Scientist: The target is a DUF3107 domain-containing protein from Corynebacterium, or possibly one domain of it: MQIKIGFTHNTRELQITSEKTQDEVLDQVRSFLADTNPAGTLELEGLKGTRHIVLREHVAYVEVGSASQGTVGFL

The starting nanobody, numbered sequentially along its chain, is: QVQLQQSGGGLVQAGGSLRLSCAASGRTFSTYAMGWFRQAPGKEREFVGGILRANGRTTYADSVRGRFTISRDDAKATVYLQMNSLKPEDTAVYYCATFEILRVGGRLSAKRIWGQGTQVTVSS

Predicted starting complex, target first:
């Protein structure tokens, strides 16, 4: 399952392929986006044990549910 | 749409205490986090502390840690900021804030919703 993160100061998206279910990721993302602490973080595990950490204040949006082939999933 | 109504505040001597309140309407308060920010004259708004809905976890800015406590009353959809051992540098307009999660297709983002602000003045 594909996760895309857009940033407030950068036009490139961070793309992560996750082994988690869509519902697990959505719950994690909702909690992250709702955090009022600008130093809040989101940590996502990608393939091959890679880990990605982003700061709340840098994130503009998170897209969840796309297949790795770029098919757009609507929730 | 959620709305935030603040109350409390006022003038207090250094070393004193005040409790601010932030009441939410338009949705259940227990769904989202609530935070407190402050803005002193001529300065940018800064984070003071926040509380998460899911586990009640609180976080605080270093400048207020140990002196300020955030609590909530889910039945009243209200979050409180208990300010103890107040200092003149705590003088500011205090704002509560929450987030409304926006979803367009598979994309999620958040819109911050602010309360109207409450003046706190700490005299030396």
């Amino acid at each position: 399952m594909q996760i895309k993160i857009g940033f407030t100061h950068n036009t490139r998206e961070l793309q992560i392929t996750s082994e988690k279910t869509q519902d697990e990721v959505l719950d994690q993302v909702r909690s992250f986006l709702a955090d009022t602490n600008p130093a809040g973080t989101l940590e996502l595990e990608g393939l091959k044990g890679t880990r990605h950490i982003v700061l709340r204040e840098h994130v503009a949006y998170v897209e969840v549910g796309s297949a790795s082939q770029g098919t757009v999933g609507f929730l | 749409q959620v709305q935030l109504q603040q109350s409390g505040g006022g003038l207090v001597q250094a070393g004193g205490s005040l409790r601010l309140s932030c009441a939410a309407s338009g949705r259940t308060f227990s769904t989202y986090a609530m935070g407190w920010f402050r803005q002193a004259p001529g300065k940018e708004r800064e984070f003071v502390g926040g509380i998460l809905r899911a586990n009640g976890r609180t976080t605080y800015a270093d400048s207020v840690r140990g002196r300020f406590t955030i609590s909530r009353d889910d039945a009243k959809a209200t979050v409180y900021l208990q300010m103890n051992s107040l200092k003149p540098e705590d003088t500011a307009v205090y704002y509560c804030a929450t987030f409304e999660i926006l979803r367009v297709g598979g994309r999620l983002s958040a819109k911050r919703i602010w309360g109207q602000g409450t003046q706190v003045t700490v005299s030396s």

Colleague: Every structure and every effect on binding here is a computational prediction, not a measurement.

Scientist: Would you expect R103I, in the binder's CDR3, to loosen its hold on the target?

Colleague: Yes, the predicted hold loosens. The substitution trades a long, positive side chain for a branched hydrophobic one. Neither version settles into a reliable position on the target, so contacts can't explain the loss. We keep the starting design.

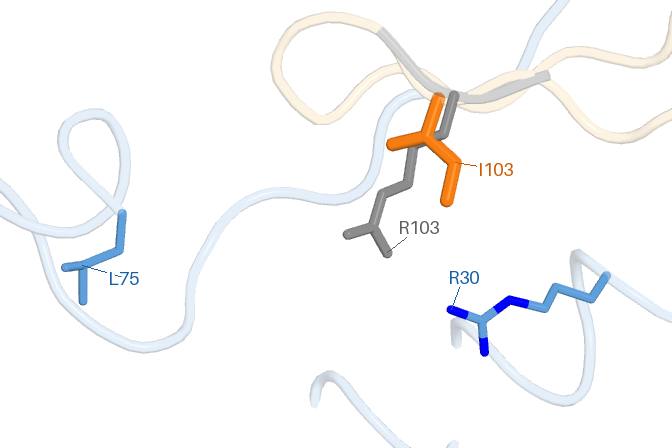
R103I is shown with target R30 and L75, with the old side chain gray, the new one orange and the target's residues blue. Each close-up shows one of several predicted models, with close polar atoms joined by dashes; a bond that most other predictions lack is treated as absent in the text.

Scientist: Is R103S harmful or helpful to the complex?

Colleague: Neither; it is predicted to be roughly neutral. The placement stays uncertain, and the starting design stands. Since a small, uncharged serine does about as well as arginine, lost charge alone is unlikely to explain the isoleucine result.

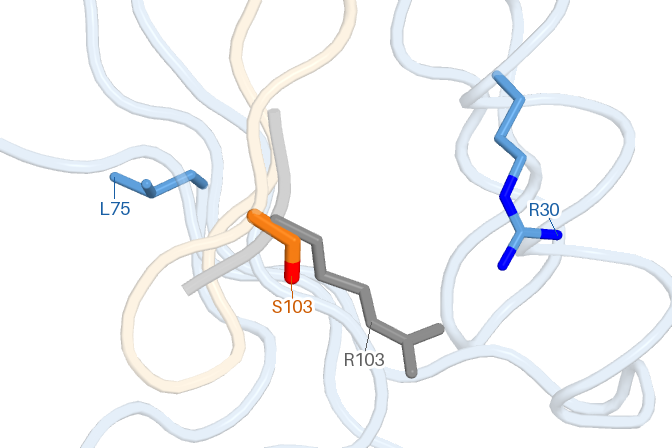
R103S is shown with target R30 and L75.

Scientist: Does Y32R, in CDR1, reduce the binder's affinity?

Colleague: No, it raises the predicted affinity, and this becomes the best design so far. With tyrosine there is no dependable docking arrangement. With arginine there is, and binder R32 lies against R30 and A34 in a target helix. Its long hydrocarbon stem may suit that surface, but it also brings a positive charge near that of R30, so the contacts only partly account for the gain.

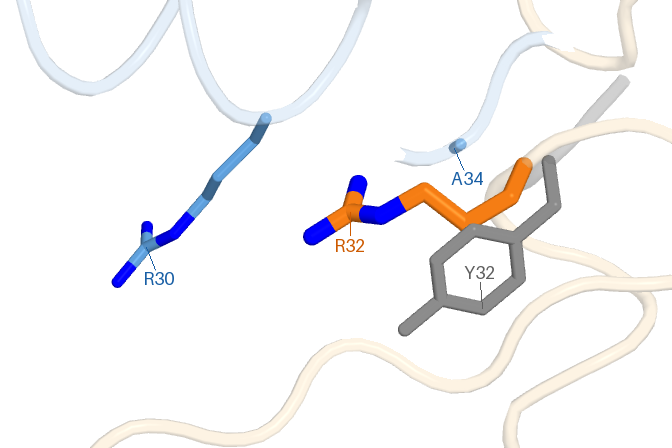
Y32R is shown with target R30 and A34.

Scientist: Is binding gained or reduced with G35L, also in CDR1?

Colleague: Sharply reduced, by prediction. Binder G35 only grazes T36 in a target loop, and with leucine the complex no longer has a well-defined arrangement. Glycine has no side chain, so it may leave room for the loop that leucine would fill. We keep glycine.

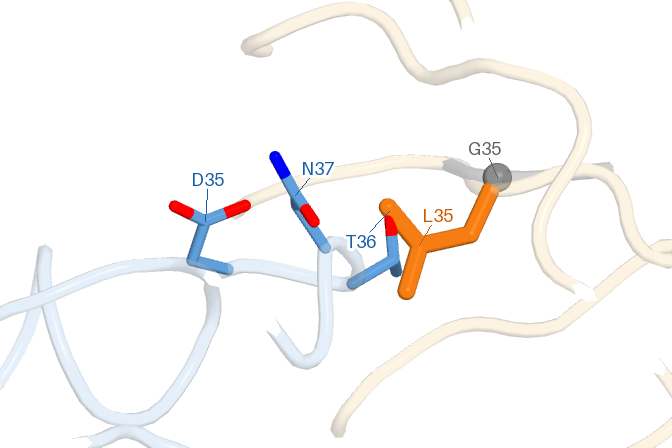
G35L is shown with target D35, T36 and N37, with the variant laid onto the earlier design's pose.

Scientist: Does R107K, in CDR3, leave binding intact?

Colleague: No, it impairs predicted binding. Binder R107 rests against Y61 and forms a salt bridge with E63, both on a target strand. Lysine keeps the charge, yet the docking becomes uncertain. Arginine's flat guanidinium group can lie against an aromatic ring and offer several hydrogen bonds, which lysine probably cannot match here.

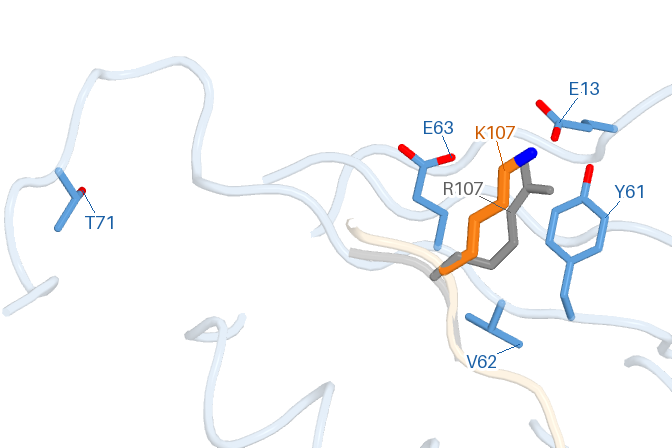
R107K is shown with target E13, Y61, V62, E63 and T71.

Scientist: Would you expect R107V to loosen the hold?

Colleague: Yes, the modelled hold loosens, and again no clear placement emerges. Valine is short and uncharged, so it cannot form the salt bridge to target E63. Together with lysine, this suggests the site needs arginine's shape as well as its charge. R107 stays.

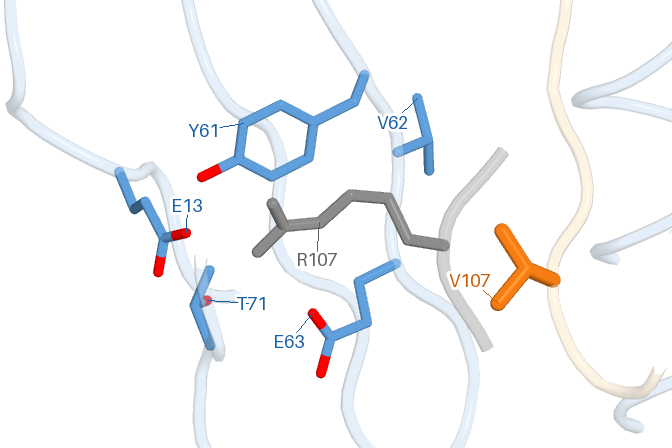
R107V is shown with target E13, Y61, V62, E63 and T71, with the variant laid onto the earlier design's pose.

Scientist: With Y32R in place, is R103S harmful or helpful?

Colleague: Neither; the prediction is about the same. Binder R103 sits near the like charge of target R30, while serine makes no consistent contact. Removing a repulsion might be expected to help, but this one seems to cost little, perhaps because arginine can bend toward solvent. The substitution isn't carried forward.

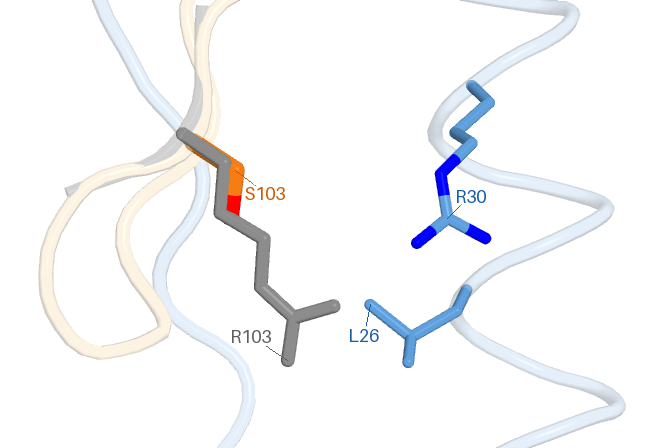
R103S is shown with target L26 and R30.

Scientist: Do G106K and A110S together, both in CDR3, reduce affinity?

Colleague: No, they raise the computed affinity, and both enter the best design so far. Binder G106 makes a backbone-to-backbone hydrogen bond with target V64. Lysine keeps it and adds a bond to the backbone of G65, further along the strand. Serine at 110 touches target L33 just as alanine does, and binder L52 in CDR2 now meets target D35. This variant alone can't divide the credit between the substitutions.

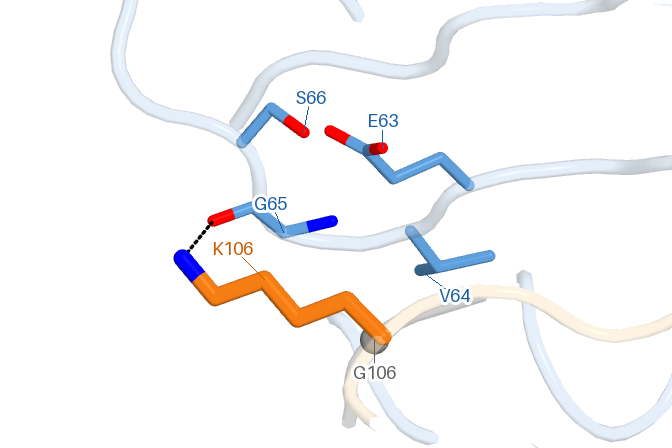
G106K is shown with target E63, V64, G65 and S66.

Scientist: Is binding gained or reduced with L108V, in CDR3?

Colleague: Neither; predicted binding is about unchanged. Binder L108 leans on target L26, whereas valine leans on V29 and L33. Both hydrogen-bond backbone to backbone with target V62. That bond is preserved and one hydrophobic contact gives way to others, which may be why little changes. Leucine stays.

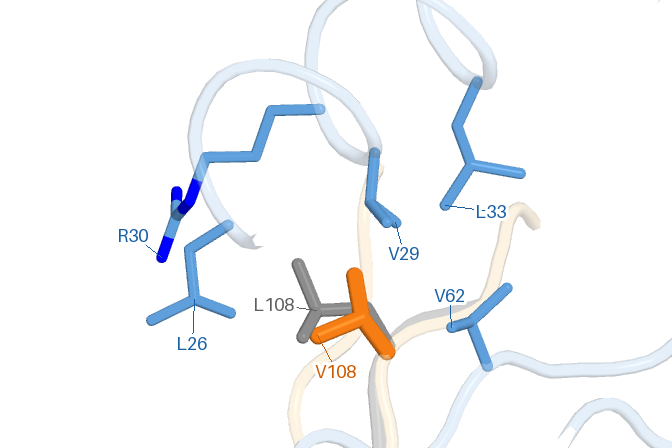
L108V is shown with target L26, V29, R30, L33 and V62.

Scientist: Do A97Y and S109V, both in CDR3, leave binding intact?

Colleague: No, they are predicted to impair it severely. Binder A97 just brushes target T36, and S109 sits against Y61. With both replaced, the binder has no reliable placement. Tyrosine could crowd the target loop, or branched valine could fit poorly beside Y61, but we can't separate their effects. Neither is kept.

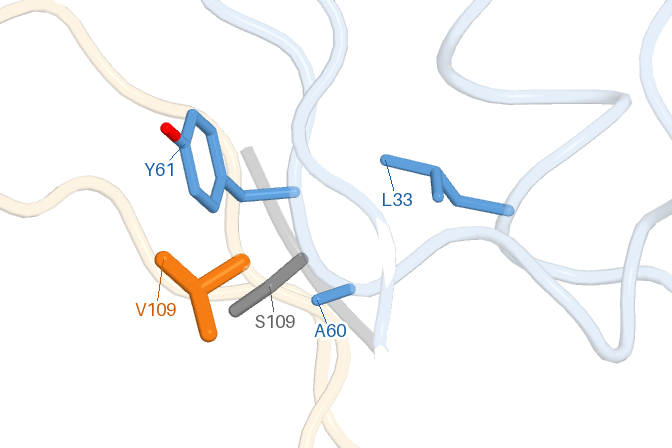
S109V is shown with target L33, A60 and Y61.

Scientist: Would you expect K106G, which restores the glycine but leaves S110, to loosen the hold?

Colleague: Yes, the predicted hold loosens greatly. The hydrogen bonds to target V64 and G65 go, and glycine only skims V62, E63 and V64. Binder L52 also loses target D35. Other contacts appear, including binder F47 with target T36 and a hydrogen bond from binder S110 to target R56, but they don't compensate, and binder R32 lies near the like charge of R30.

This isolates K106 as important, at least alongside S110, and we keep it. It may steady CDR3 against the strand, since lysine's backbone is less flexible than glycine's.

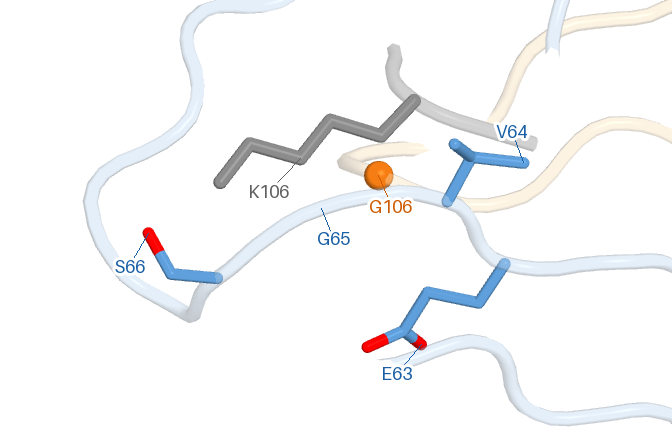
K106G is shown with target E63, V64, G65 and S66.

Scientist: Is F99N, in CDR3, harmful or helpful?

Colleague: Very helpful in the prediction, and it becomes the best design so far. Binder F99 lies against target A34 and D35, where the helix runs into the loop. Asparagine keeps the A34 contact and hydrogen-bonds to the backbone of L33 and D35. The end of a helix exposes backbone groups that an amide can satisfy and a phenyl ring cannot, which plausibly explains the gain. Binder S110 also bonds to target R56, and binder R112 to the backbone of T36.

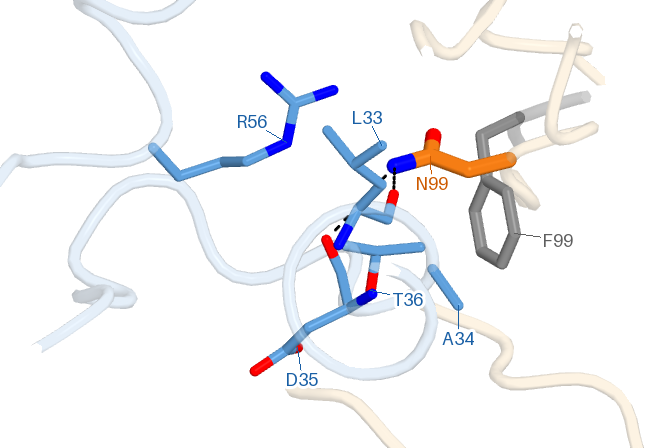
F99N is shown with target L33, A34, D35, T36 and R56.

Scientist: Do T59L in CDR2 and R112N in CDR3 reduce affinity?

Colleague: Yes, predicted affinity falls steeply. Leucine at 59 makes fuller contact with target N37 than threonine does. But asparagine at 112 loses arginine's hydrogen bond to the T36 backbone and finds no lasting partner, and binder L52 leaves target D35. Asparagine may simply be too short, although the leucine could also be responsible. Both are dropped.

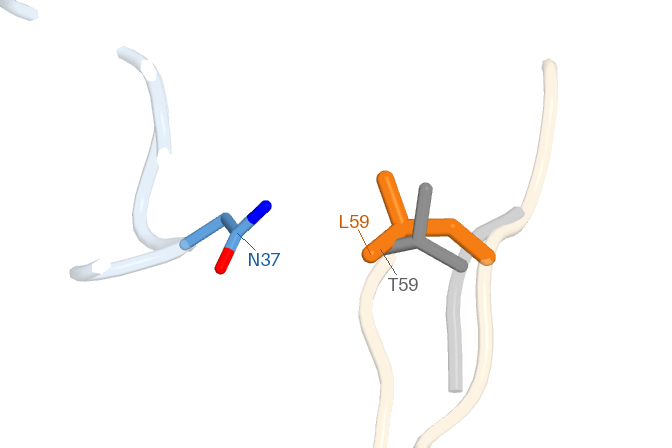
T59L is shown with target N37.

Scientist: Is binding gained or reduced with G35S and K106S?

Colleague: Reduced, according to the prediction. Binder S35 gains a hydrogen bond to target T36, which binder N99 now touches too. Serine at 106 keeps the backbone bond to V64 but lacks the contact lysine makes with E63 in the best design so far. The bond from binder S110 to target R56 also goes. Either substitution could be costly, and neither is kept.

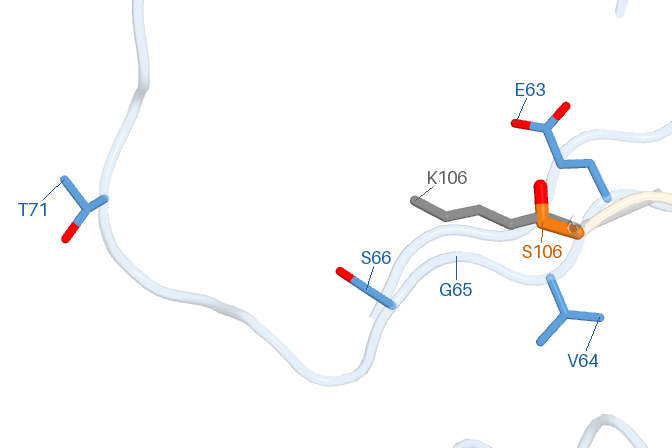
K106S is shown with target E63, V64, G65, S66 and T71.

Scientist: Do G35D and L52F leave binding intact?

Colleague: No, modelled binding is impaired. Aspartate at 35 hardly reaches target T36, much like glycine. At 52, leucine's contact with target D35 gives way to phenylalanine against T36 and N37. Binder A33 gains contact with target D35 and T36, and binder R53 makes a backbone hydrogen bond to that D35.

However, the binder's framework residue F47 loses target N37 and P38, and the S110 bond to R56 disappears. The binder seems to sit differently on the loop, though we can't say which substitution causes that. We keep neither.

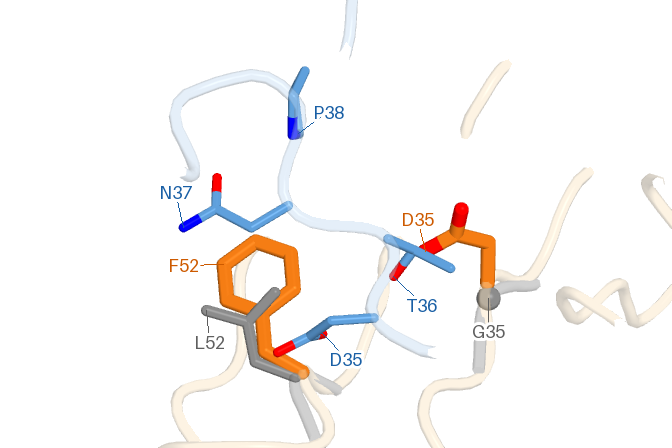
L52F and G35D are shown with target D35, T36, N37 and P38, with the old binder laid onto the new pose.

Scientist: Would you expect G35A to loosen the hold?

Colleague: Yes, the computed hold loosens, so glycine stays. Alanine makes closer contact with target T36, yet the bond between binder S110 and target R56 is lost. Even a methyl group may nudge the loop out of place. That would fit every variant with a side chain at binder position 35 doing worse, though only alanine and leucine appear alone.

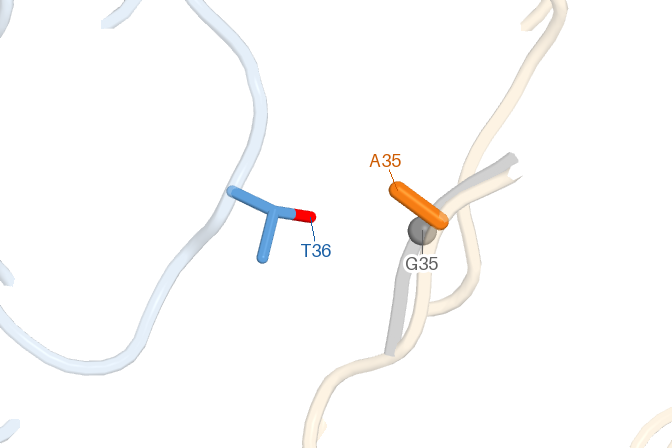
G35A is shown with target T36.

Scientist: Which design is best overall?

Colleague: The one carrying Y32R, F99N, G106K and A110S. It is predicted to bind far better than the start, with a confidently modelled interface. Its sequence is: QVQLQQSGGGLVQAGGSLRLSCAASGRTFSTRAMGWFRQAPGKEREFVGGILRANGRTTYADSVRGRFTISRDDAKATVYLQMNSLKPEDTAVYYCATNEILRVGKRLSSKRIWGQGTQVTVSS

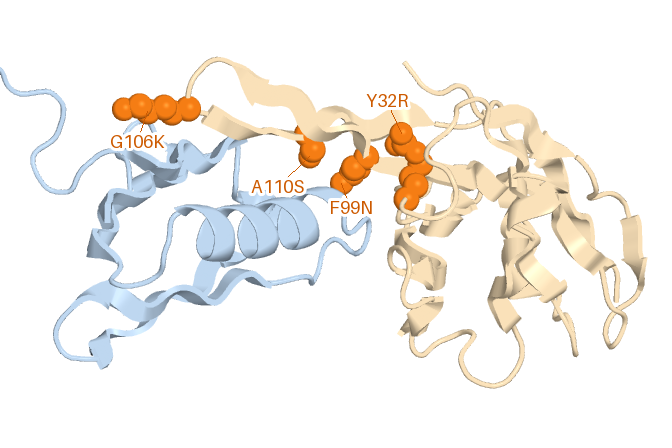
The whole final complex is shown with the target pale blue, the binder pale orange and the side chains that differ from the start as orange spheres.

Scientist: So what does this target want from a binder?

Colleague: The predictions favor a CDR3 that pairs with the target's strand, with the backbone of binder 106 and 108 bonding to V64 and V62. They favor lysine at 106 beside E63, and arginine at 107, which lies against Y61 and forms salt bridges with E13 and E63. Leucine or valine serves at 108, and S109 rests against Y61.

At the target's helix and loop, they favor polar groups that reach the backbone, above all binder N99 to L33 and D35, and probably R112 to T36. Binder S110 bonds to target R56. The binder's hydrophobic side chains cover the nearby surface: I101 on R30 and L33, A33 on A34, L52 on D35, and F47 on N37 and P38. Arginine is preferred to tyrosine at binder 32, while 103 accepts arginine or serine.

They disfavor a side chain at binder 35, glycine at 106, phenylalanine at 99, lysine or valine at 107 and, with less structural evidence, isoleucine at 103. Added bulk at 97 and 109 together also fares badly. Beside the target's loop, leaving room appears to matter more than adding contact.